# Shaping a Minibinder Against a VapC Toxin

An aspartate sits near the end of a target helix, with a leucine on one side and a short loop just beyond. It marks one edge of our site on a VapC family toxin from Thermoanaerobacterales, part of a type II toxin-antitoxin system. Every structure and binding verdict here comes from computation, not experiment.

The target sequence: MLYKNYLLDTTAIIEVLRGNKSIKKLIERWLDEGNNIYYSTLSVYEVYSGMREGEEKGVKAFFEGFSCYNLTPPIAEQAGKWTIYYRKKGITISGFDALIGATAYLNKCMLVTANVKLFPMLEETQIYKH

The starting 80-residue binder: MTEEEQRREELKQIARNLLARVKKLKESGKGSGVSKFLINALYQQAKYLVKALEEGDDSEEVVRQLRRVTRLFFRLAEEE

Backbone model:
């Protein structure tokens, strides 16, 4: 009974909303294998703030169709600590990327992203490049 | 026959009925874009749950997912 929890980053969600067949088939395969699909509250904000006119019904349907991990104080704390840690190493991580990464880390999810380099805080085994 | 075995058989029947209903919804051709994607996703999840239960997996996670998928089916069916 091994299953994985996949956390879709904002870019993966947008690709689904705009009809990318490759990411849709990947999600369907993961679900057929018994895995779970999640999104973050942060992606809800990003998608709604960046959606185009006419996309709202699809956006609402998407978020109703999958499960959400909420932003919590422990997630925010972890993201803040990583931001300081990487800054001392000369690496700037956006606040949203740090928060998404912390969400994946603390919930033991595989983060699904097109941009692996944005998440130096995660091990390669916690990231799926789509 | 034990209560546990009877419960497992009931869970299998629930999952089989759910799969049949989801398949019918998928075959109706309703929905486009995101809605159609969600119906396809639901179908994959229902197929997995039937397979898992028929293989003897009635763990808390499988039961939780069966409940979640059932709720999502009714939400999607009512939009049609």
């Amino acid at each position: 009974m091994l299953y994985k929890n996949y956390l879709l980053d904002t870019t993966a969600i947008i690709e689904v909303l705009r009809g990318n067949k490759s990411i849709k088939k990947l999600i369907e395969r993961w679900l057929d294998e018994g895995n779970n699909i999640y999104y973050s509250t942060l992606s809800v904000y990003e998608v709604y703030s960046g959606m185009r006119e006419g996309e709202e019904k699809g956006v609402k349907a998407f978020f109703e169709g999958f499960s959400c991990y909420n932003l919590t104080p422990p997630i925010a704390e972890q993201a803040g600590k990583w931001t300081i840690y990487y800054r001392k190493k000369g690496i700037t991580i956006s606040g949203f990327d740090a928060l998404i990464g912390a969400t994946a880390y603390l919930n033991k999810c595989m983060l699904v992203t097109a941009n692996v380099k944005l998440f130096p805080m995660l091990e390669e085994t916690q990231i799926y490049k789509h | 026959m034990t209560e546990e075995e009877q419960r497992r058989e009931e869970l299998k029947q629930i999952a089989r009925n759910l799969l049949a209903r989801v398949k019918k919804l998928k075959e109706s051709g309703k929905g486009s874009g995101v809605s159609k994607f969600l119906i396809n996703a639901l179908y994959q999840q229902a197929k997995y749950l039937v397979k898992a239960l028929e293989e003897g997996d009635d763990s808390e996670e499988v039961v939780r997912q069966l409940r979640r998928v059932t709720r999502l089916f009714f939400r999607l069916a009512e939009e049609e």

The binder engages mainly through its second and third helices. Each candidate is compared with the parent sequence, meaning the best design so far. Mutations are always in the binder.

## The middle and ends of the contact surface

Q: In which direction does Tyr48 to Gln push predicted binding?

A: Downward. In the second helix, the tyrosine lies against target Asp32, Glu33 and Gly34. Glutamine still touches Gly34 and hydrogen-bonds to the backbone of target Leu31 and Asn35, but this apparently cannot replace the ring's broad contact.

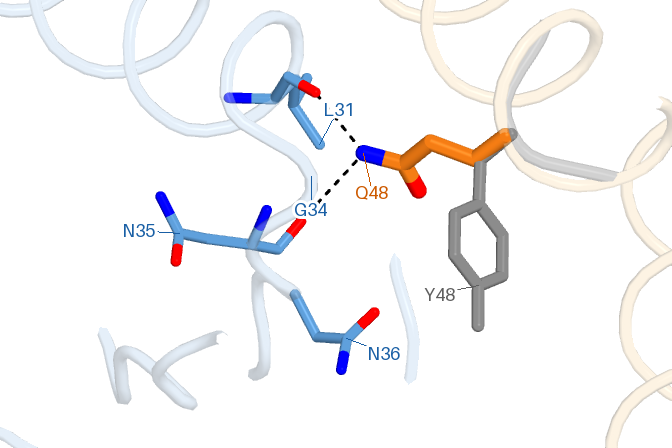
Tyr48 to Gln near target Leu31, Gly34 and Asn35, with the old binder laid onto the new pose (old side chain gray, new orange, target blue). Here and below, any dashes link polar atoms that lie close in one sampled model; the discussion ignores those that don't recur across predictions.

Q: Is the Gln45 to Arg candidate predicted to bind more strongly than the parent sequence, or more weakly?

A: Neither; it is about equivalent. This second-helix position trades packing on target Leu31 for hydrogen bonds to Asn36 and the Asn35 backbone. Contacts with target Met1 and Tyr3 fade elsewhere, perhaps cancelling any gain.

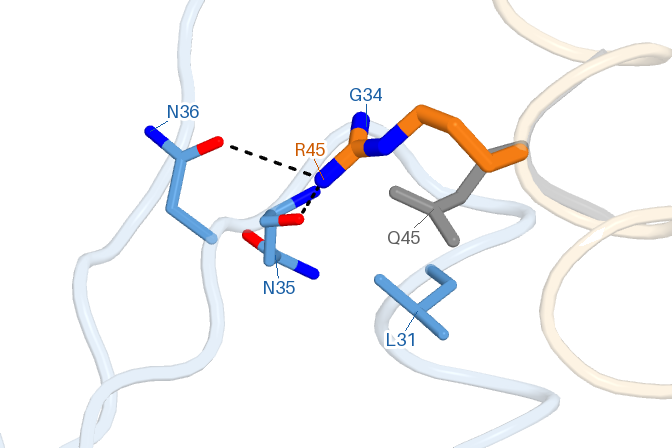
Gln45 to Arg beside target Leu31, Asn35 and Asn36.

Q: Could Val34 to Ala tighten the modelled hold?

A: No, it is far looser, and no reliable pose emerges. The second-helix valine nestles among target Leu17, Gly58, Ala61 and Phe62. Alanine is probably too small to fill that greasy hollow.

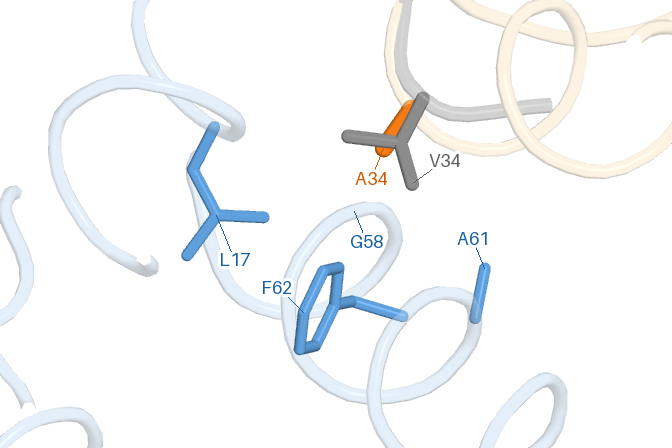
Val34 to Ala among target Leu17, Gly58, Ala61 and Phe62.

Q: Would Val34 to Phe, Gln45 to Thr, Asp57 to Met and Glu61 to Trp together disrupt predicted binding?

A: Yes, severely, leaving the binder's placement uncertain. Phenylalanine may crowd the valine's hollow, but the other mutations also alter residues touching target Leu31, Met1, Tyr3 and Asn36, so none can be singled out.

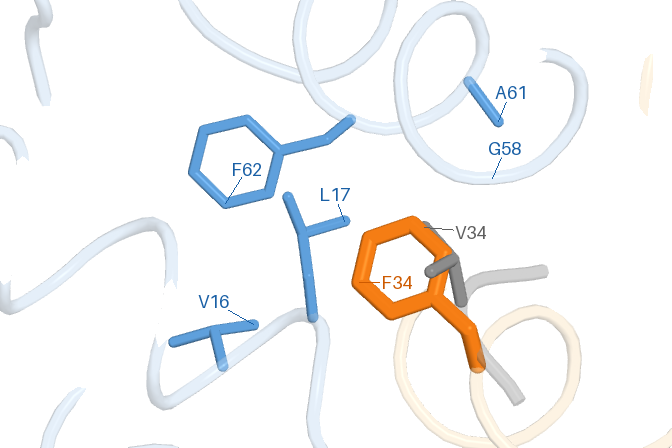
Val34 to Phe near target Val16, Leu17 and Phe62.

Q: Which way does Gln44 to Ala move predicted binding?

A: Sharply upward. Midway along the second helix, glutamine touches target Glu28, Leu31 and Asp32; alanine keeps only Leu31 and Asp32. A small, helix-favoring residue plausibly sits here without the cost of confining a flexible polar side chain. Ala44 joins the parent sequence.

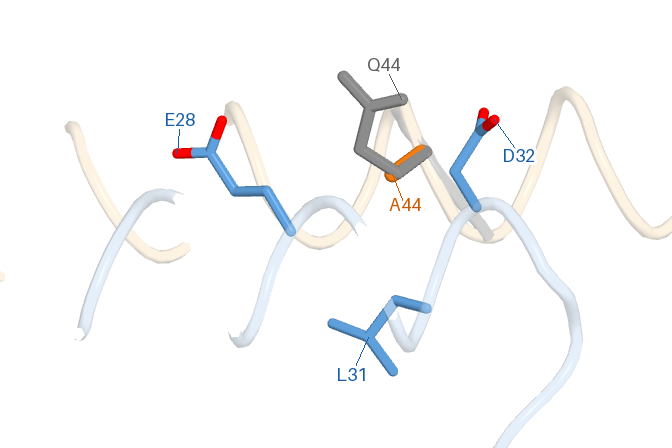
Gln44 to Ala facing target Glu28, Leu31 and Asp32.

## The second helix and its neighbors

Q: Does Tyr48 to Asn make a stronger or a weaker predicted binder?

A: A much weaker one. Asparagine hydrogen-bonds to the target's Leu31 backbone but gives up the packing along Asp32 to Gly34, and binder Val34 slips away from Gly58 and Phe62. Again, a small amide seems a poor substitute for the ring.

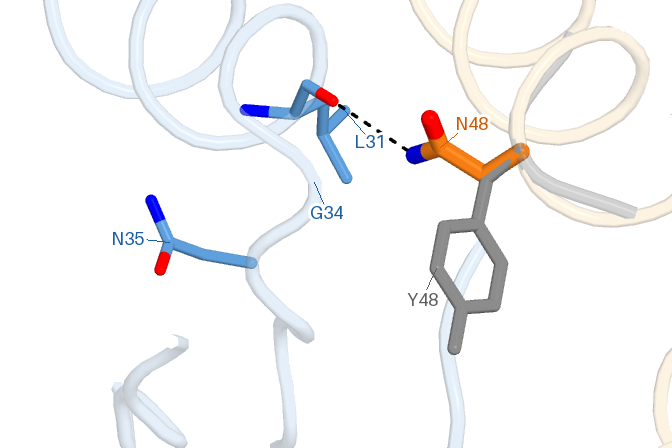
Tyr48 to Asn near target Leu31, Gly34 and Asn35, with the old binder laid onto the new pose.

Q: Could Gln13 to Ile, Val34 to Met, Tyr48 to Phe and Arg75 to Lys give a tighter modelled hold?

A: No, it stays similar. Phenylalanine preserves the ring's contacts and adds target Met1, while methionine extends to target Val16. Lysine loses arginine's hydrogen bond to the target's Glu64 backbone, and position 13 makes no lasting contact either way. Gains and losses may offset, and the parent sequence stands.

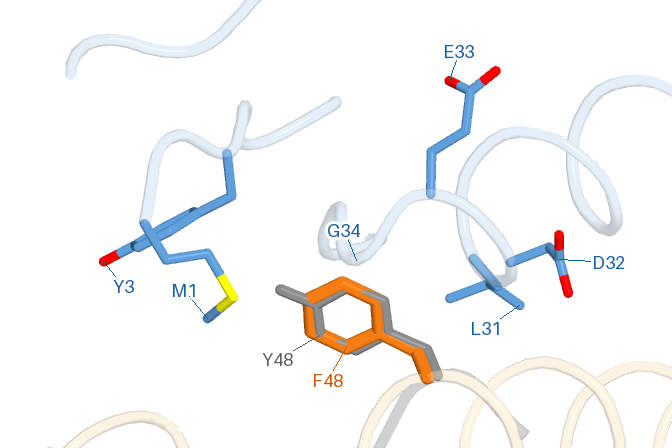
Tyr48 to Phe beside target Met1, Asp32, Glu33 and Gly34.

Q: Would Phe37 to Tyr, Leu38 to Trp, Tyr48 to Val and Gln65 to Tyr disrupt modelled binding?

A: Yes, badly, with no dependable pose. In the parent sequence, Phe37 rests on target Val16, Lys24, Ile27 and Phe66, Leu38 on Ala61 and Phe66, and Gln65 hydrogen-bonds to Asn36. Crowding those spots or removing the ring at 48 could each contribute.

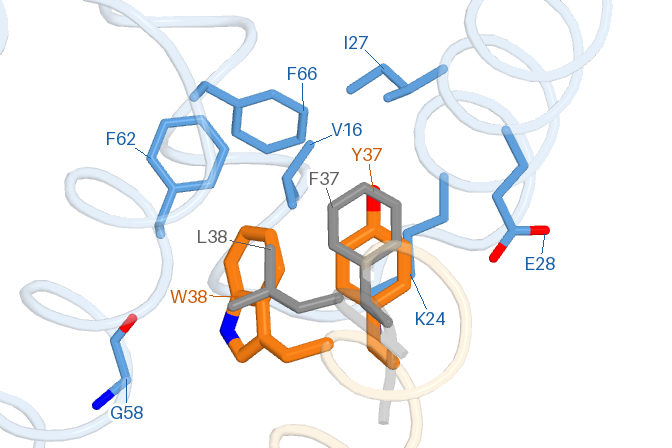
Phe37 to Tyr and Leu38 to Trp near target Val16, Ile27, Phe62 and Phe66.

Q: Where does Glu61 to Gln push predicted binding?

A: Nowhere; it stays put. Both versions of this third-helix residue lean on target Tyr3 and hydrogen-bond to Asn36, so the negative charge looks dispensable.

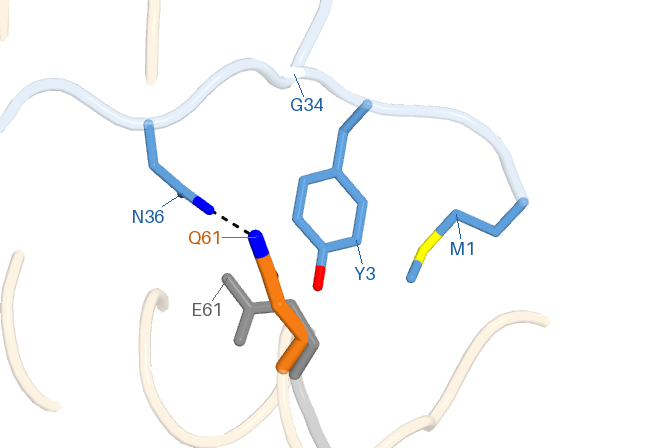
Glu61 to Gln beside target Tyr3 and Asn36.

## The hydrophobic face

Q: Is the Ala41 to Met candidate expected to be a stronger binder or a weaker one?

A: Much weaker. Alanine only grazes target Leu31 and Phe66. Methionine presses on Ile27, Glu28 and Leu31, yet binder Val34 loses target Leu17. The added bulk may wedge the second helix away.

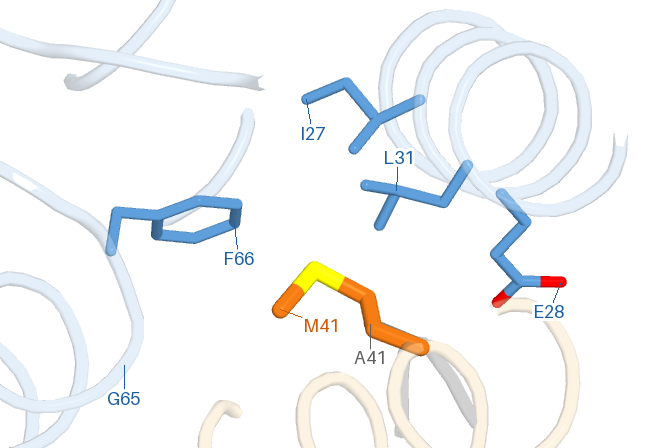
Ala41 to Met near target Ile27, Glu28 and Leu31.

Q: Could Leu38 to Phe, Lys47 to Tyr, Arg64 to Glu and Arg68 to Pro tighten the predicted hold?

A: No, it is far looser. Phenylalanine swaps target Phe66 for Phe62, binder Val34 loses its packing, and Lys47's salt bridge to target Asp32 disappears. The arginines only brush the target, but proline may distort the third helix. The blame cannot be divided.

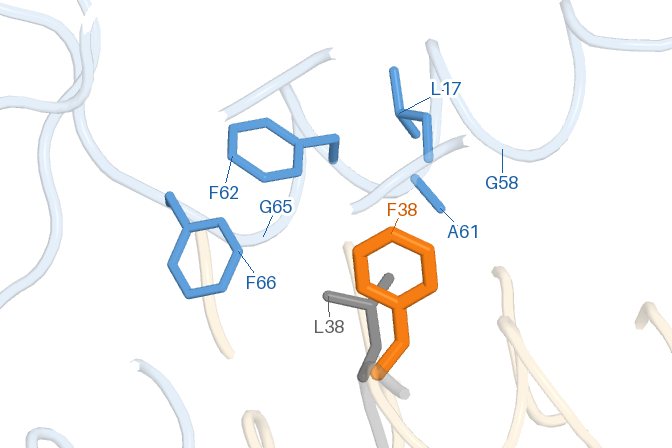
Leu38 to Phe near target Ala61, Phe62 and Phe66.

Q: Would Val34 to Leu disrupt predicted binding?

A: Yes. Despite being larger, leucine keeps only target Gly58, losing Leu17 and Phe62, and binder Lys47 and Glu61 lose their partners too. Since methionine fitted in an earlier combination, shape probably matters more than size alone.

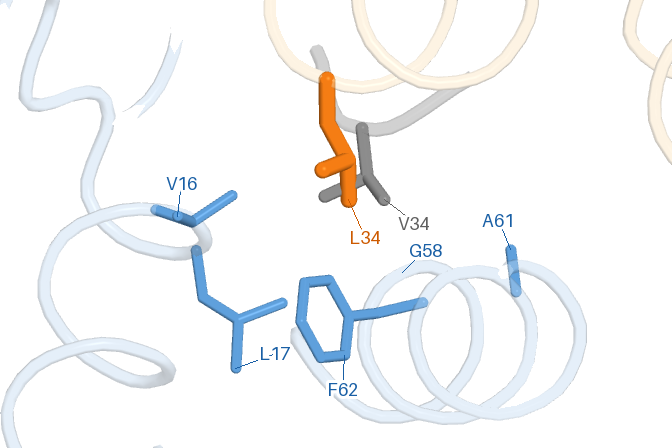
Val34 to Leu among target Leu17, Gly58 and Phe62.

## Around target Asp32 and Tyr3

Q: In which direction does Lys51 to Arg send predicted binding?

A: Upward. Late in the second helix, lysine has no steady partner. Arginine forms a salt bridge with target Asp32 and hydrogen-bonds to its backbone, a double role that suits its broad, charged tip. Arg51 enters the parent sequence.

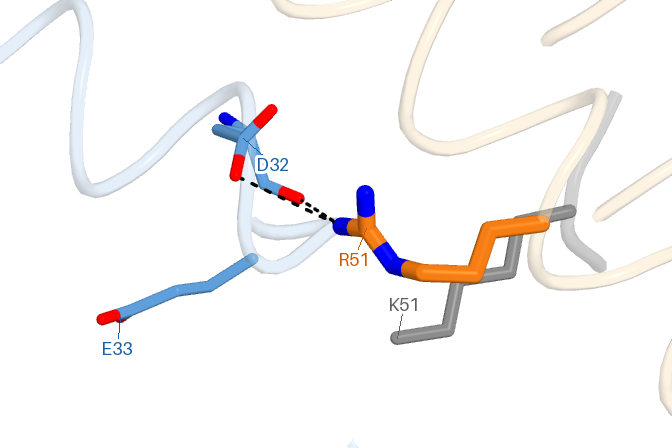
Lys51 to Arg beside target Asp32 and Glu33.

Q: Which describes Arg51 to Gln, a stronger predicted binder or a weaker one?

A: A weaker one. Shorter and neutral, glutamine loses hold of target Asp32 altogether, supporting the idea that arginine's reach and charge work together.

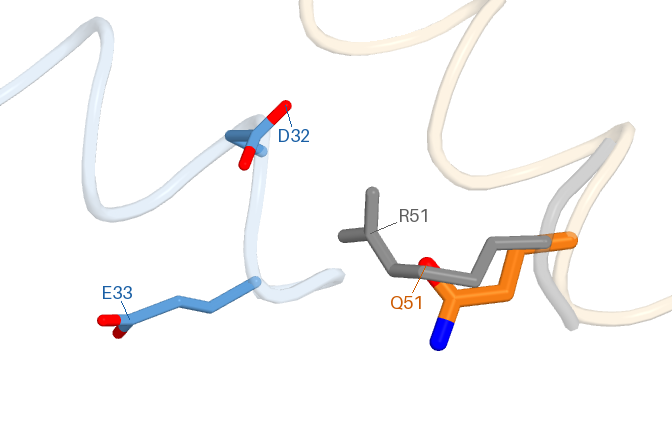
Arg51 to Gln beside target Asp32 and Glu33.

Q: Could Ala41 to Met, Tyr48 to Trp, Arg64 to Gln and Glu79 to Asn strengthen the modelled hold?

A: No, it loosens greatly. Tryptophan loses target Met1 and Asp32, and position 64 drops a hydrogen bond to Asn36. Removing Glu79's charge near target Glu64 does not rescue the candidate. Met41, here against Leu31 and Phe66, is a suspect because it fared badly alone.

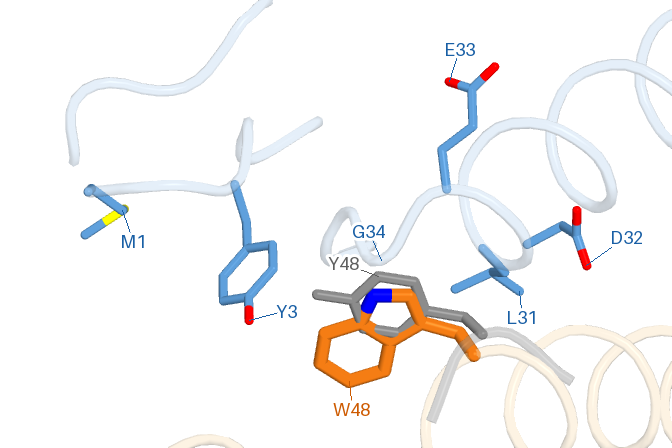
Tyr48 to Trp near target Met1, Asp32, Glu33 and Gly34.

Q: Would Glu61 to Leu disturb predicted binding?

A: Yes. Leucine still touches target Tyr3 but cannot hydrogen-bond to Asn36. Given glutamine's result, the missing polar group is the likely cause.

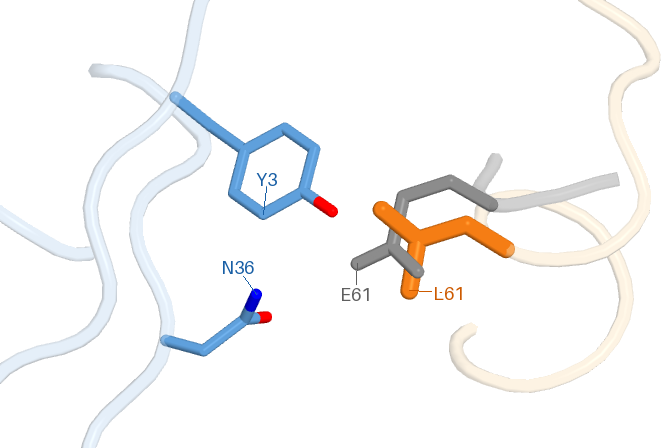
Glu61 to Leu beside target Tyr3 and Asn36.

Q: Which way do Leu38 to Ile, Asn40 to Asp, Tyr48 to Phe and Glu61 to His push predicted binding?

A: Upward. Isoleucine keeps target Phe66 and trades Ala61 for Phe62 and Gly65. Phenylalanine reaches Tyr3 in place of Met1, while histidine rests on Tyr3 and hydrogen-bonds to the Gly34 backbone. The binder's loop residue Asp57 also bonds to Tyr3. However, Asp40 puts negative charge near target Glu28, and Lys47's salt bridge is lost. The credit belongs to the set, and all four join the parent sequence.

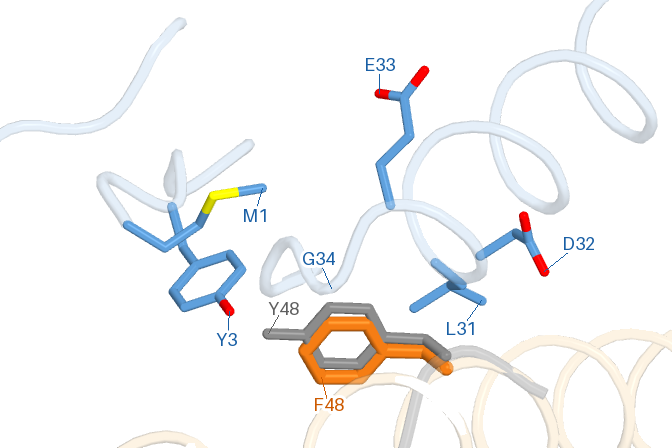
Tyr48 to Phe beside target Tyr3, Asp32, Glu33 and Gly34.

Q: Does Phe48 to Leu yield a stronger or a weaker predicted binder?

A: A much weaker one, with no trustworthy pose. Leucine is hydrophobic too, so the ring's flat shape against target Tyr3 and Asp32 to Gly34 is probably what counts.

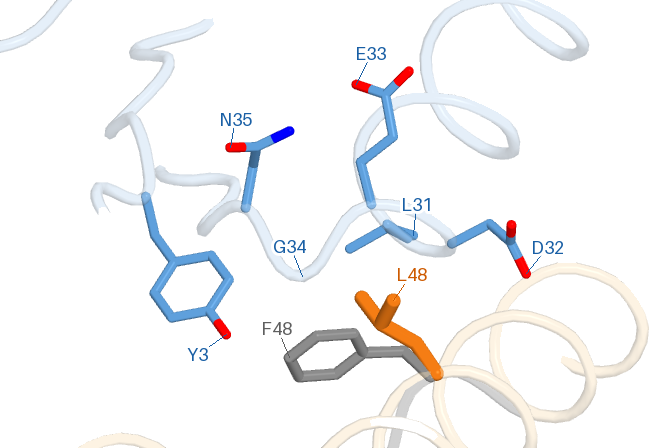
Phe48 to Leu near target Tyr3, Asp32 and Gly34, with the variant laid onto the earlier design's pose.

## What the target wants

The best design carries Ile38, Asp40, Ala44, Phe48, Arg51 and His61. It has a confidently modelled interface and is predicted to bind far better than the start.

Its sequence: MTEEEQRREELKQIARNLLARVKKLKESGKGSGVSKFIIDALYAQAKFLVRALEEGDDSEHVVRQLRRVTRLFFRLAEEE

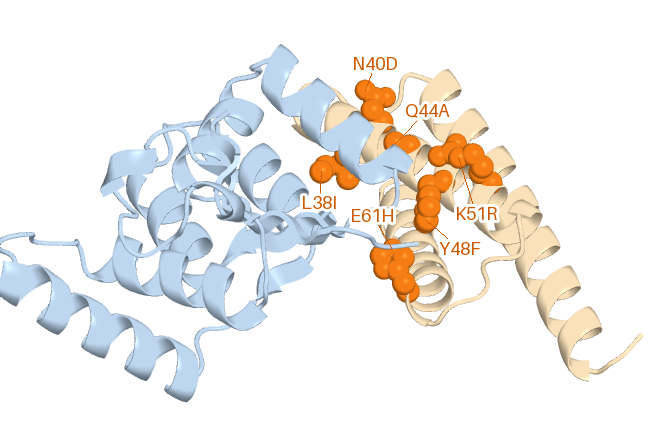
The whole final complex, target pale blue and binder pale orange, with side chains that differ from the start as orange spheres.

The predictions favor a hydrophobic anchor of binder Val34, Phe37 and Leu38 or Ile38 against the patch around target Leu17, Ile27, Phe62 and Phe66. They favor alanines at 41 and 44 opposite target Leu31, and phenylalanine or tyrosine at 48 along Asp32 to Gly34. Arginine suits 51, where it grips target Asp32, and 61 appears to need a hydrogen-bonding side chain beside target Tyr3.

The same predictions argue against alanine or leucine at 34, methionine at 41, amides or leucine at 48, glutamine at 51 and leucine at 61. New hydrogen bonds seem a poor trade when they cost the close packing of the second helix.